The target is a YcgL domain-containing protein from Pseudomonadales: MSVKHLYIFFNDGQRMSLAFPTQKEDPLQAIRGLREQMNTPFISFEVDGDLLMIPRESIKYIQVCPAPSGLPELTIRGASLLE

The starting binder is an antibody Fv: VH: EVQLVQSGAEVKKPGESLKISCKGSGYTFTKYIMHWVRQAPGQRLEWMGSIKVSTGRIAYNQKFKDRFVFSLDTSVSTAYLQISSLKAEDTAVYYCARDSAGALAYWGQGTTVTVSS VL: DIQMTQSPSSVSASVGDRVTITCSASQGIGGYFNWYQQKPGKAPKLLIYHADTLQSGVPSRFSGSGSGTDFTLTISSLQPEDFATYYCQYYRNMIATFGGGTKLEIK

Structure prediction before any mutation:
């Protein structure tokens, strides 16, 4: 199961949406790589041939769609949004 | 609704120039990449190049980097293709197309260009 | 520089047939691969992006598969409106290359 979409929500209310081909490698490995970047000052993406270096502190949260078949450790499961 | 509306058909003589417009509506014009695609009568689609609207950065198919110029007017959400020193072989339909999710999801209606007699 | 080779160049088929069209890249391109349909006098229409993902509004009888160098478009049960020319495309990082097209004709 591969990540198809990644949504980045910024603290200033802006959003970035990224799409990926299905032939990506192990999706859990990709999630771990993303989490490792959260320990650095910048999170980097190649988008349309450009390198985007996004300051970590500008990110409110990241939504990964669909959820990988193996969820990261310490994930609270089964939640539904109220109303 | 996303729409790309191109300027009308052109009949030109060899050696003349022309400028095709492609006006985008229904989306944020500066957020996407605009592509130009040519199709000569009865022939395959040819990718000519693209322009990233936010920066003006251009990628040309090497075949088209000589007489073909891409430009923008973001104040009217319009991309342009200028062809100079027209040749009979430039007779074709020219399309603009906007990217989405790694593909050309939206296309203009095409501009038919006829060069010569 | 990536070359896209489509085969066959034309196919004659009847309504209800299963049709398969192939496309090969000159080197590995992962899944940065799309399929388009074009009817005479009309602009191309996106069918499938990223090799296997169906564009919104495209009938489920269309499917795509492949990765790396070899890609396939399948129409599971041909309908009258499917007679058209089909183009494959590599697209990544502002750069695109179309295949030569496959004309699907009624017979």

The site comprises target strand residues K4, A19, F20, E46, V47 and D50, and loop residues P21 to K24, D48 and G49. Binder residues are marked HC (heavy chain) or LC (light chain) and numbered sequentially along each chain. All structures and outcomes here are computed, and none has been confirmed by experiment. Each round is compared with the parent, the best design so far, which stays in place unless a variant improves on it.

Q: What does LC G31V, in CDR-L1, do to the starting design?

A: It gives a much poorer predicted binder. LC G31 only grazes target P21, and with valine the complex cannot be placed reliably. Glycine has no side chain and allows unusual backbone angles, so a branched residue may crowd or strain the loop.

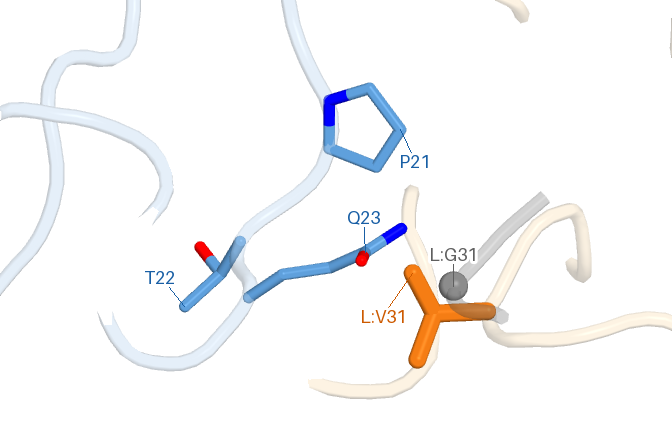
LC G31V beside target P21, T22 and Q23, with the old side chain gray, the new one orange and target residues blue, as in all close-ups. The close-ups each come from a single predicted structure, whose polar contacts are dashed; some don't hold up in repeat predictions, and the text doesn't count them.

Q: How does LC Y32L/D52N/N93R, touching all three light-chain CDRs, fare?

A: This is a far poorer predicted binder. In the parent, LC Y32 rests on target P21, LC D52 hydrogen-bonds to target T22, and LC N93 lies against target D48 and G49, bonding to the latter's backbone. The variant has no dependable pose, and the blame cannot be divided.

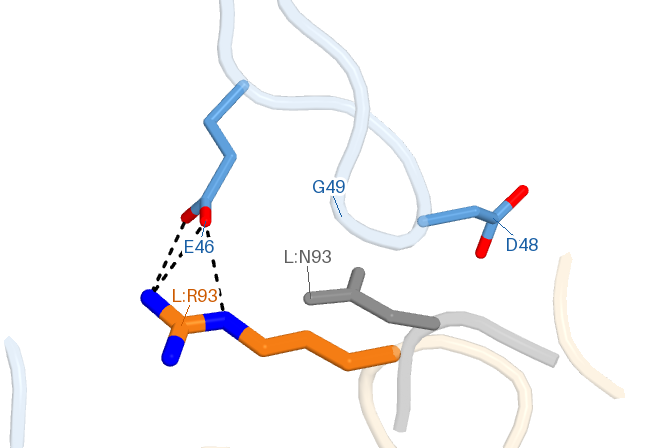
LC N93R near target E46, D48 and G49.

Q: What about LC D52N alone, in CDR-L2?

A: It too makes a much poorer predicted binder, with an uncertain pose. Asparagine keeps aspartate's shape and could in principle still bond to target T22, but it is neutral. The negative charge may therefore matter, perhaps because target K4 is nearby.

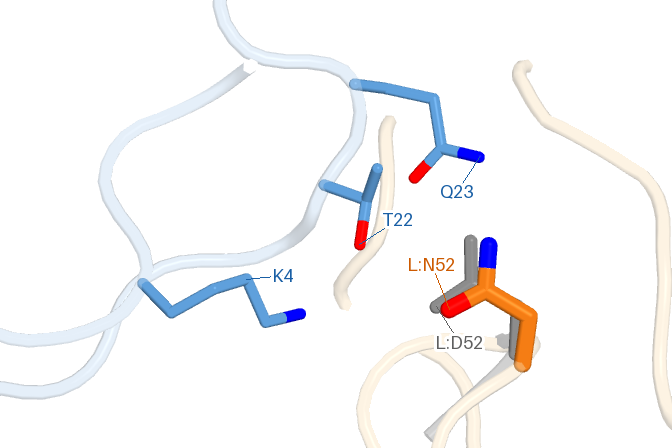
LC D52N, laid onto the parent's pose, near target K4, T22 and Q23.

Q: What happens with HC K52I, in CDR-H2?

A: The result is a far poorer predicted binder. HC K52 forms a salt bridge with target D50, and the isoleucine variant finds no settled position. A short hydrocarbon side chain cannot pair with a carboxylate, which probably explains the loss.

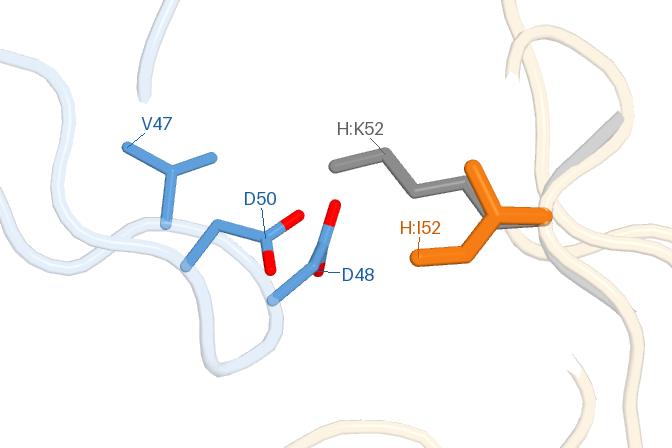
HC K52I, overlaid on the parent's pose, with target V47, D48 and D50.

Q: How does LC F33L, in CDR-L1, compare?

A: It is about as good a predicted binder as the parent, and is not kept. Neither phenylalanine nor leucine makes lasting contact with the target, and this exchange of hydrophobic side chains seems tolerated.

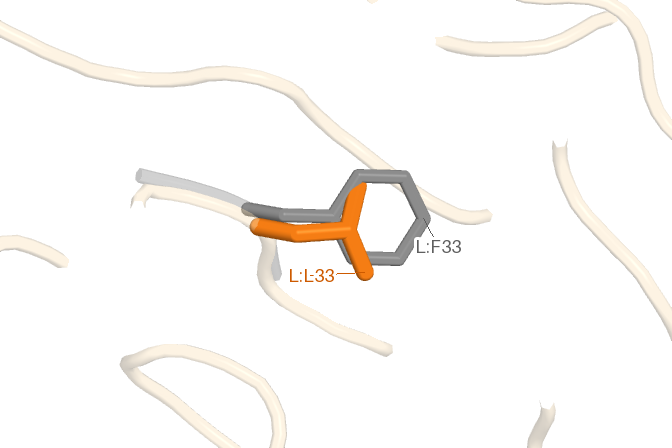
LC F33L, with no target residue close enough to draw.

Q: What comes of HC D99N with LC Y32L/H50Y/M94N?

A: Together they make a poorer predicted binder. HC D99, in CDR-H3, sits near the like charge of target D48, so neutralizing it is chemically reasonable. But the variant also alters LC Y32 on target P21, LC H50 along target A19 to P21, and LC M94 at the edge of target D48. Its pose is too uncertain to separate these effects.

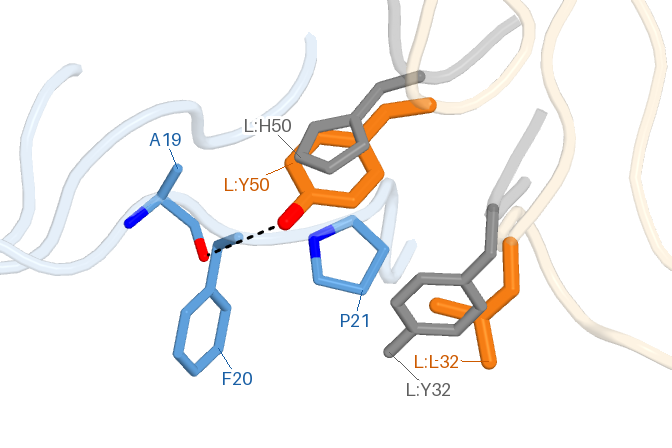
LC H50Y and Y32L beside target A19, F20 and P21.

Q: What is the effect of LC H50R, in CDR-L2?

A: A much poorer predicted binder results. LC H50 lies against target A19, F20 and P21 and hydrogen-bonds to the backbone of target F20; with arginine, no reliable arrangement emerges. A compact ring probably fits this largely nonpolar patch better than a long, charged chain.

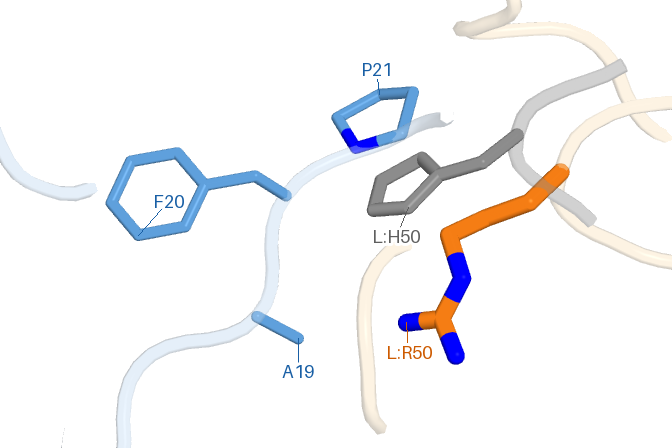
LC H50R facing target A19, F20 and P21.

Q: How does LC G31S turn out?

A: Serine yields a poorer predicted binder, though the drop is smaller than with valine. The light touch on target P21 again gives way to an uncertain pose. Even a small side chain appears costly, consistent with a need for glycine's size or flexibility.

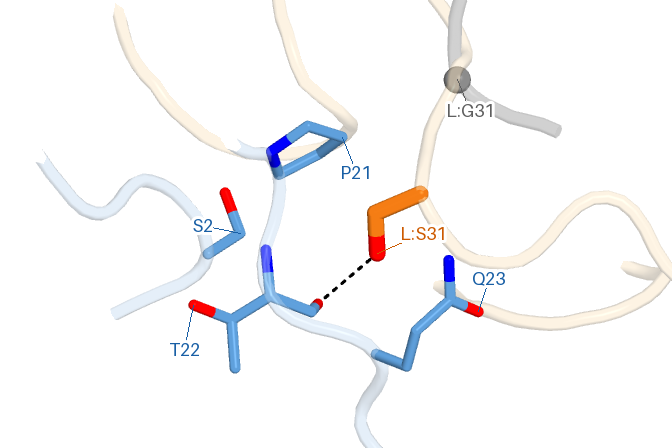
LC G31S near target S2, P21, T22 and Q23.

Q: And LC D52Y?

A: This variant is a poorer predicted binder. A bulky, neutral ring replaces the carboxylate that bonds to target T22, and the placement becomes doubtful. That fits a preference for negative charge, although the contacts do not explain why tyrosine costs less than asparagine.

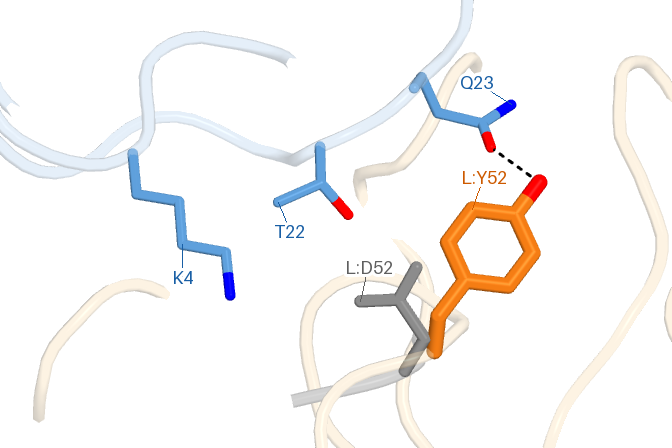
LC D52Y with target K4, T22 and Q23.

Q: Where does LC G31A/H50W/D52S/R92I lead?

A: It leads to a far poorer predicted binder, with no trustworthy pose. The variant adds a methyl group near target P21, enlarges the ring against target A19 to P21, and removes the acid beside target T22. It also gives up the salt bridge from LC R92, in CDR-L3, to target E46. Any of these could contribute.

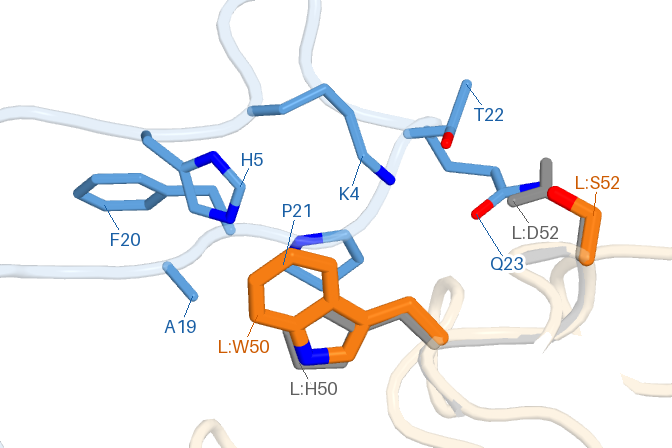
LC H50W and D52S, laid onto the parent's pose, near target K4, H5 and A19 to Q23.

Q: What about HC R57L with LC G31L/T53S/N93S?

A: The combination is a much poorer predicted binder. HC R57, in CDR-H2, forms a salt bridge with target D50 and bonds to the backbone of target D48; leucine's side chain can do neither. LC T53, bonded to target K4, and LC N93, against target D48 and G49, both shrink, while LC G31 gains bulk. With the pose unresolved, no single cause stands out.

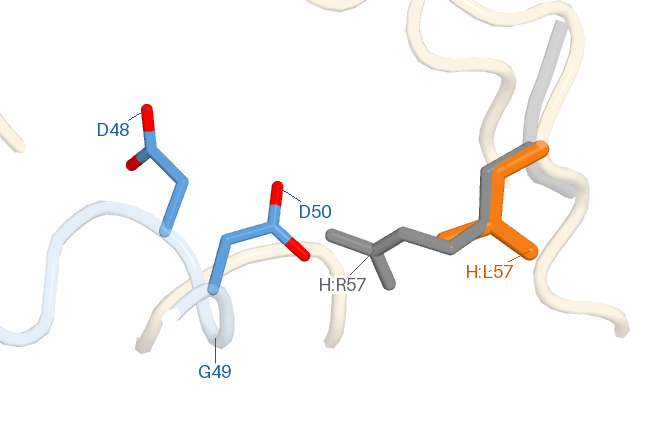
HC R57L, overlaid on the parent's pose, beside target D48, G49 and D50.

Q: How does HC S54I/T55S/D99Q with LC R92L fare?

A: It is a better predicted binder and becomes the parent. Where HC D99 faced target D48 with a like charge, the neutral amide of HC Q99 hydrogen-bonds to it, and LC Y91 gains a bond to the same aspartate. LC R92L sacrifices the salt bridge to target E46, while HC positions 54 and 55 have no steady target contact before or after. Relief of repulsion is a plausible reason for the gain, but no substitution is tested alone.

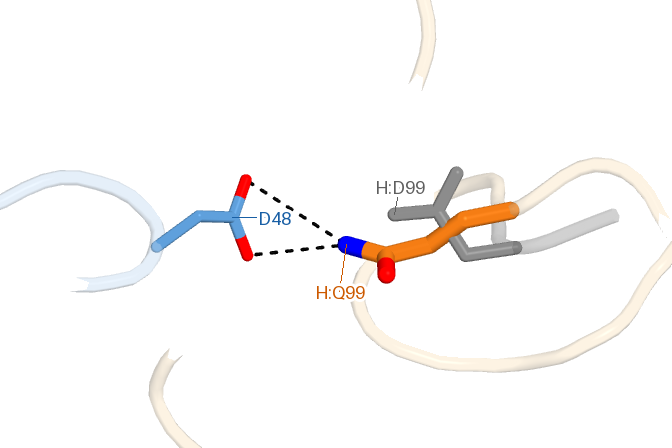
HC D99Q next to target D48.

Q: What does LC T53D, in CDR-L2, do to this parent?

A: It produces a better predicted binder and is carried forward. LC T53 by now only brushes target K4, whereas aspartate forms a salt bridge with it. LC D52 loses its hydrogen bond to target T22, so that bond seems dispensable here and the new charge pair likely outweighs it.

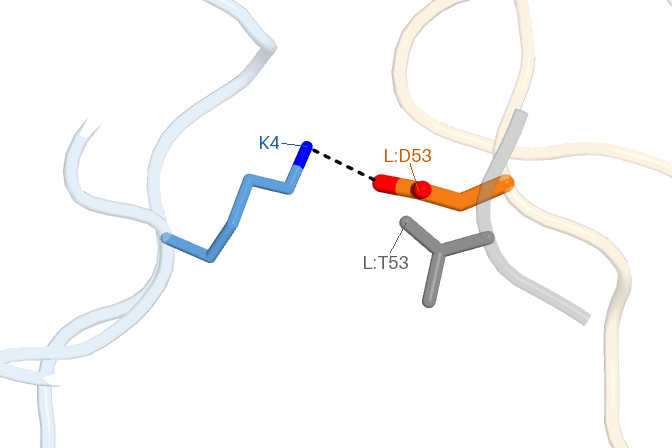
LC T53D next to target K4.

Q: What follows from LC Y32P/D52G/D53G/Y91I?

A: The variant is a far poorer predicted binder and cannot be positioned with confidence. It removes the aromatic ring on target P21, the hydroxyl bonded to target D48, and both CDR-L2 acids, including the partner of target K4. Proline and glycine may also reshape the loops, so many causes are possible.

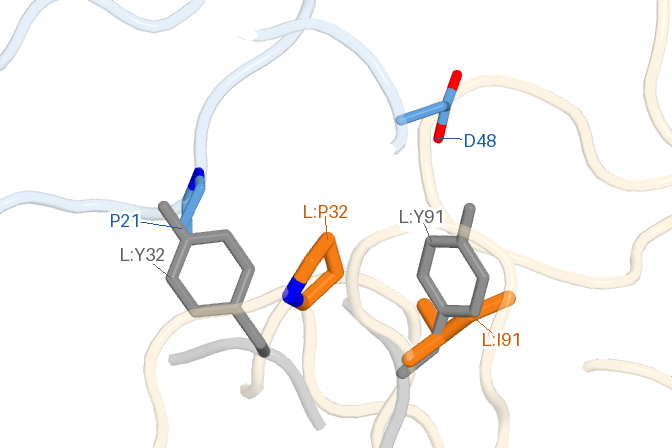
LC Y32P and Y91I, laid onto the parent's pose, with target P21 and D48.

Q: How about HC R57F with LC G31A/Y91P?

A: These give a much poorer predicted binder, again without a clear pose. Phenylalanine cannot reproduce the bonds from HC R57 to target D48 and D50, nor proline the bond from LC Y91 to target D48. Losing the glycine at LC 31 may add to the damage.

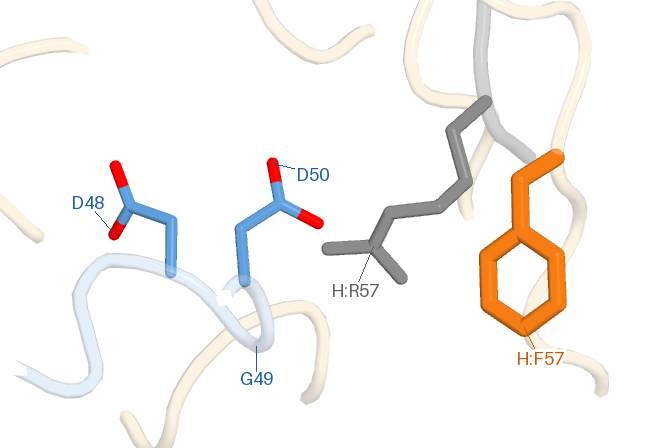
HC R57F near target D48, G49 and D50.

Q: What happens with LC M94E, in CDR-L3?

A: Glutamate makes this a far poorer predicted binder. LC M94 rests against target D48 in the parent, but LC E94 keeps no steady contact. HC R57 loses its bonds to target D48 and D50, and LC Y91 its bond to target D48. New bonds from HC K52 to the target D48 backbone and from LC D52 to target T22 do not compensate. The added acid probably repels the acidic loop and unsettles its partners.

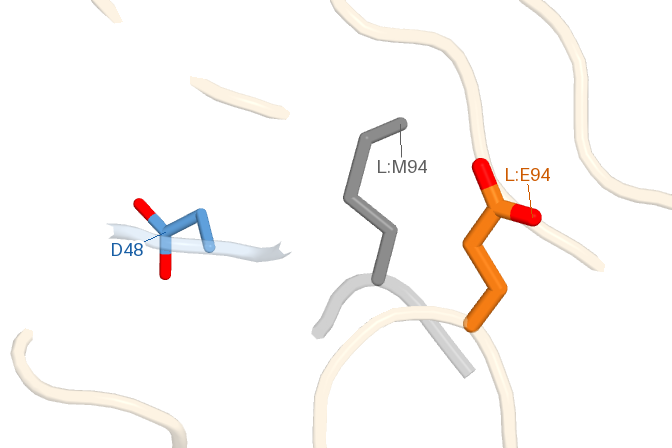
LC M94E beside target D48.

Q: How does HC Y32H/S100R with LC F33L compare?

A: It is a better predicted binder and takes over as the parent. None of these positions, in CDR-H1, CDR-H3 and CDR-L1, holds a steady target contact before or after, so contacts do not explain the gain. LC F33L alone made little difference earlier, which hints at the HC substitutions without singling out either.

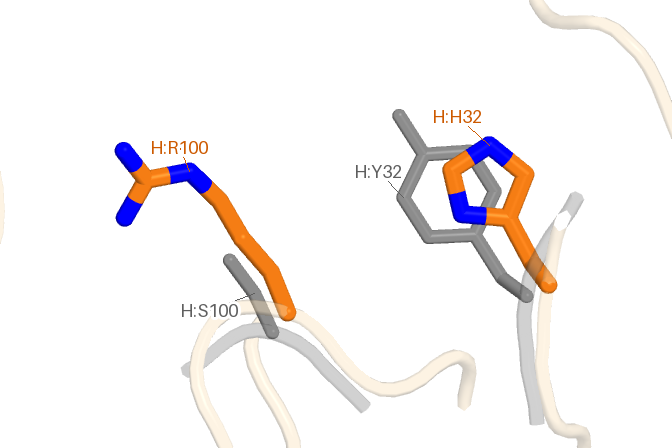
HC Y32H and S100R, with no target residue close enough to draw.

Q: What comes of HC R57W with LC Y32T/D53T/N93S?

A: A much poorer predicted binder emerges. HC W57 loses arginine's hold on target D48 and D50, and LC T53 merely skims target K4. LC S93 retains the hydrogen bond that LC N93 now makes to target E46, but lets go of target D48 and G49. LC T32 still meets target P21, while framework residue LC S67 leaves target K24. Bonds gained from HC K52 and LC H50 to the backbones of target D48 and F20, respectively, do not offset this. The lost salt bridges are likely contributors.

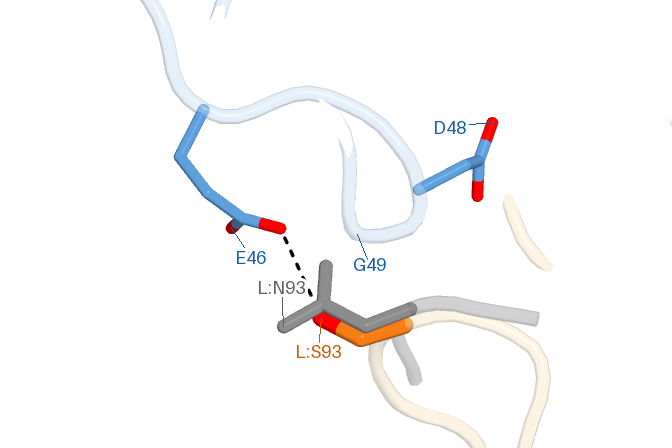
LC N93S near target E46, D48 and G49.

The best design overall comes from round 17 and carries HC Y32H/S54I/T55S/D99Q/S100R and LC F33L/T53D/R92L. It is a far better predicted binder than the start, with a confidently modelled interface.

Its sequence is: VH: EVQLVQSGAEVKKPGESLKISCKGSGYTFTKHIMHWVRQAPGQRLEWMGSIKVISGRIAYNQKFKDRFVFSLDTSVSTAYLQISSLKAEDTAVYYCARQRAGALAYWGQGTTVTVSS VL: DIQMTQSPSSVSASVGDRVTITCSASQGIGGYLNWYQQKPGKAPKLLIYHADDLQSGVPSRFSGSGSGTDFTLTISSLQPEDFATYYCQYYLNMIATFGGGTKLEIK

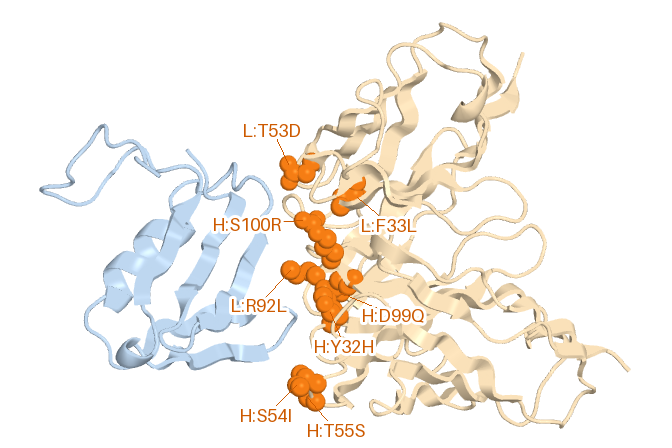
The whole final complex, with the target pale blue, the binder pale orange and side chains that differ from the start as orange spheres.

For this target, the predictions favor matching charges at two places. Target D50 suits the basic HC K52 and R57, while target K4 suits an aspartate at LC 53, with LC D52 retained beside it. Around target D48 and G49, they favor neutral hydrogen-bonding side chains at HC Q99, LC Y91 and LC N93, with nonpolar support from HC I33 and LC M94. Target A19 to P21 is covered by the rings of LC H50 and Y32, with glycine preferred at LC 31.

Support is firmest for HC 52 and LC 31, 50, 52, 53 and 94, where single substitutions isolate the effect; the other preferences rest on combinations or modelled contacts. The predictions argue against acids close to target D48, hydrophobic replacements for the partners of target D50, arginine at LC 50 and any added bulk at LC 31.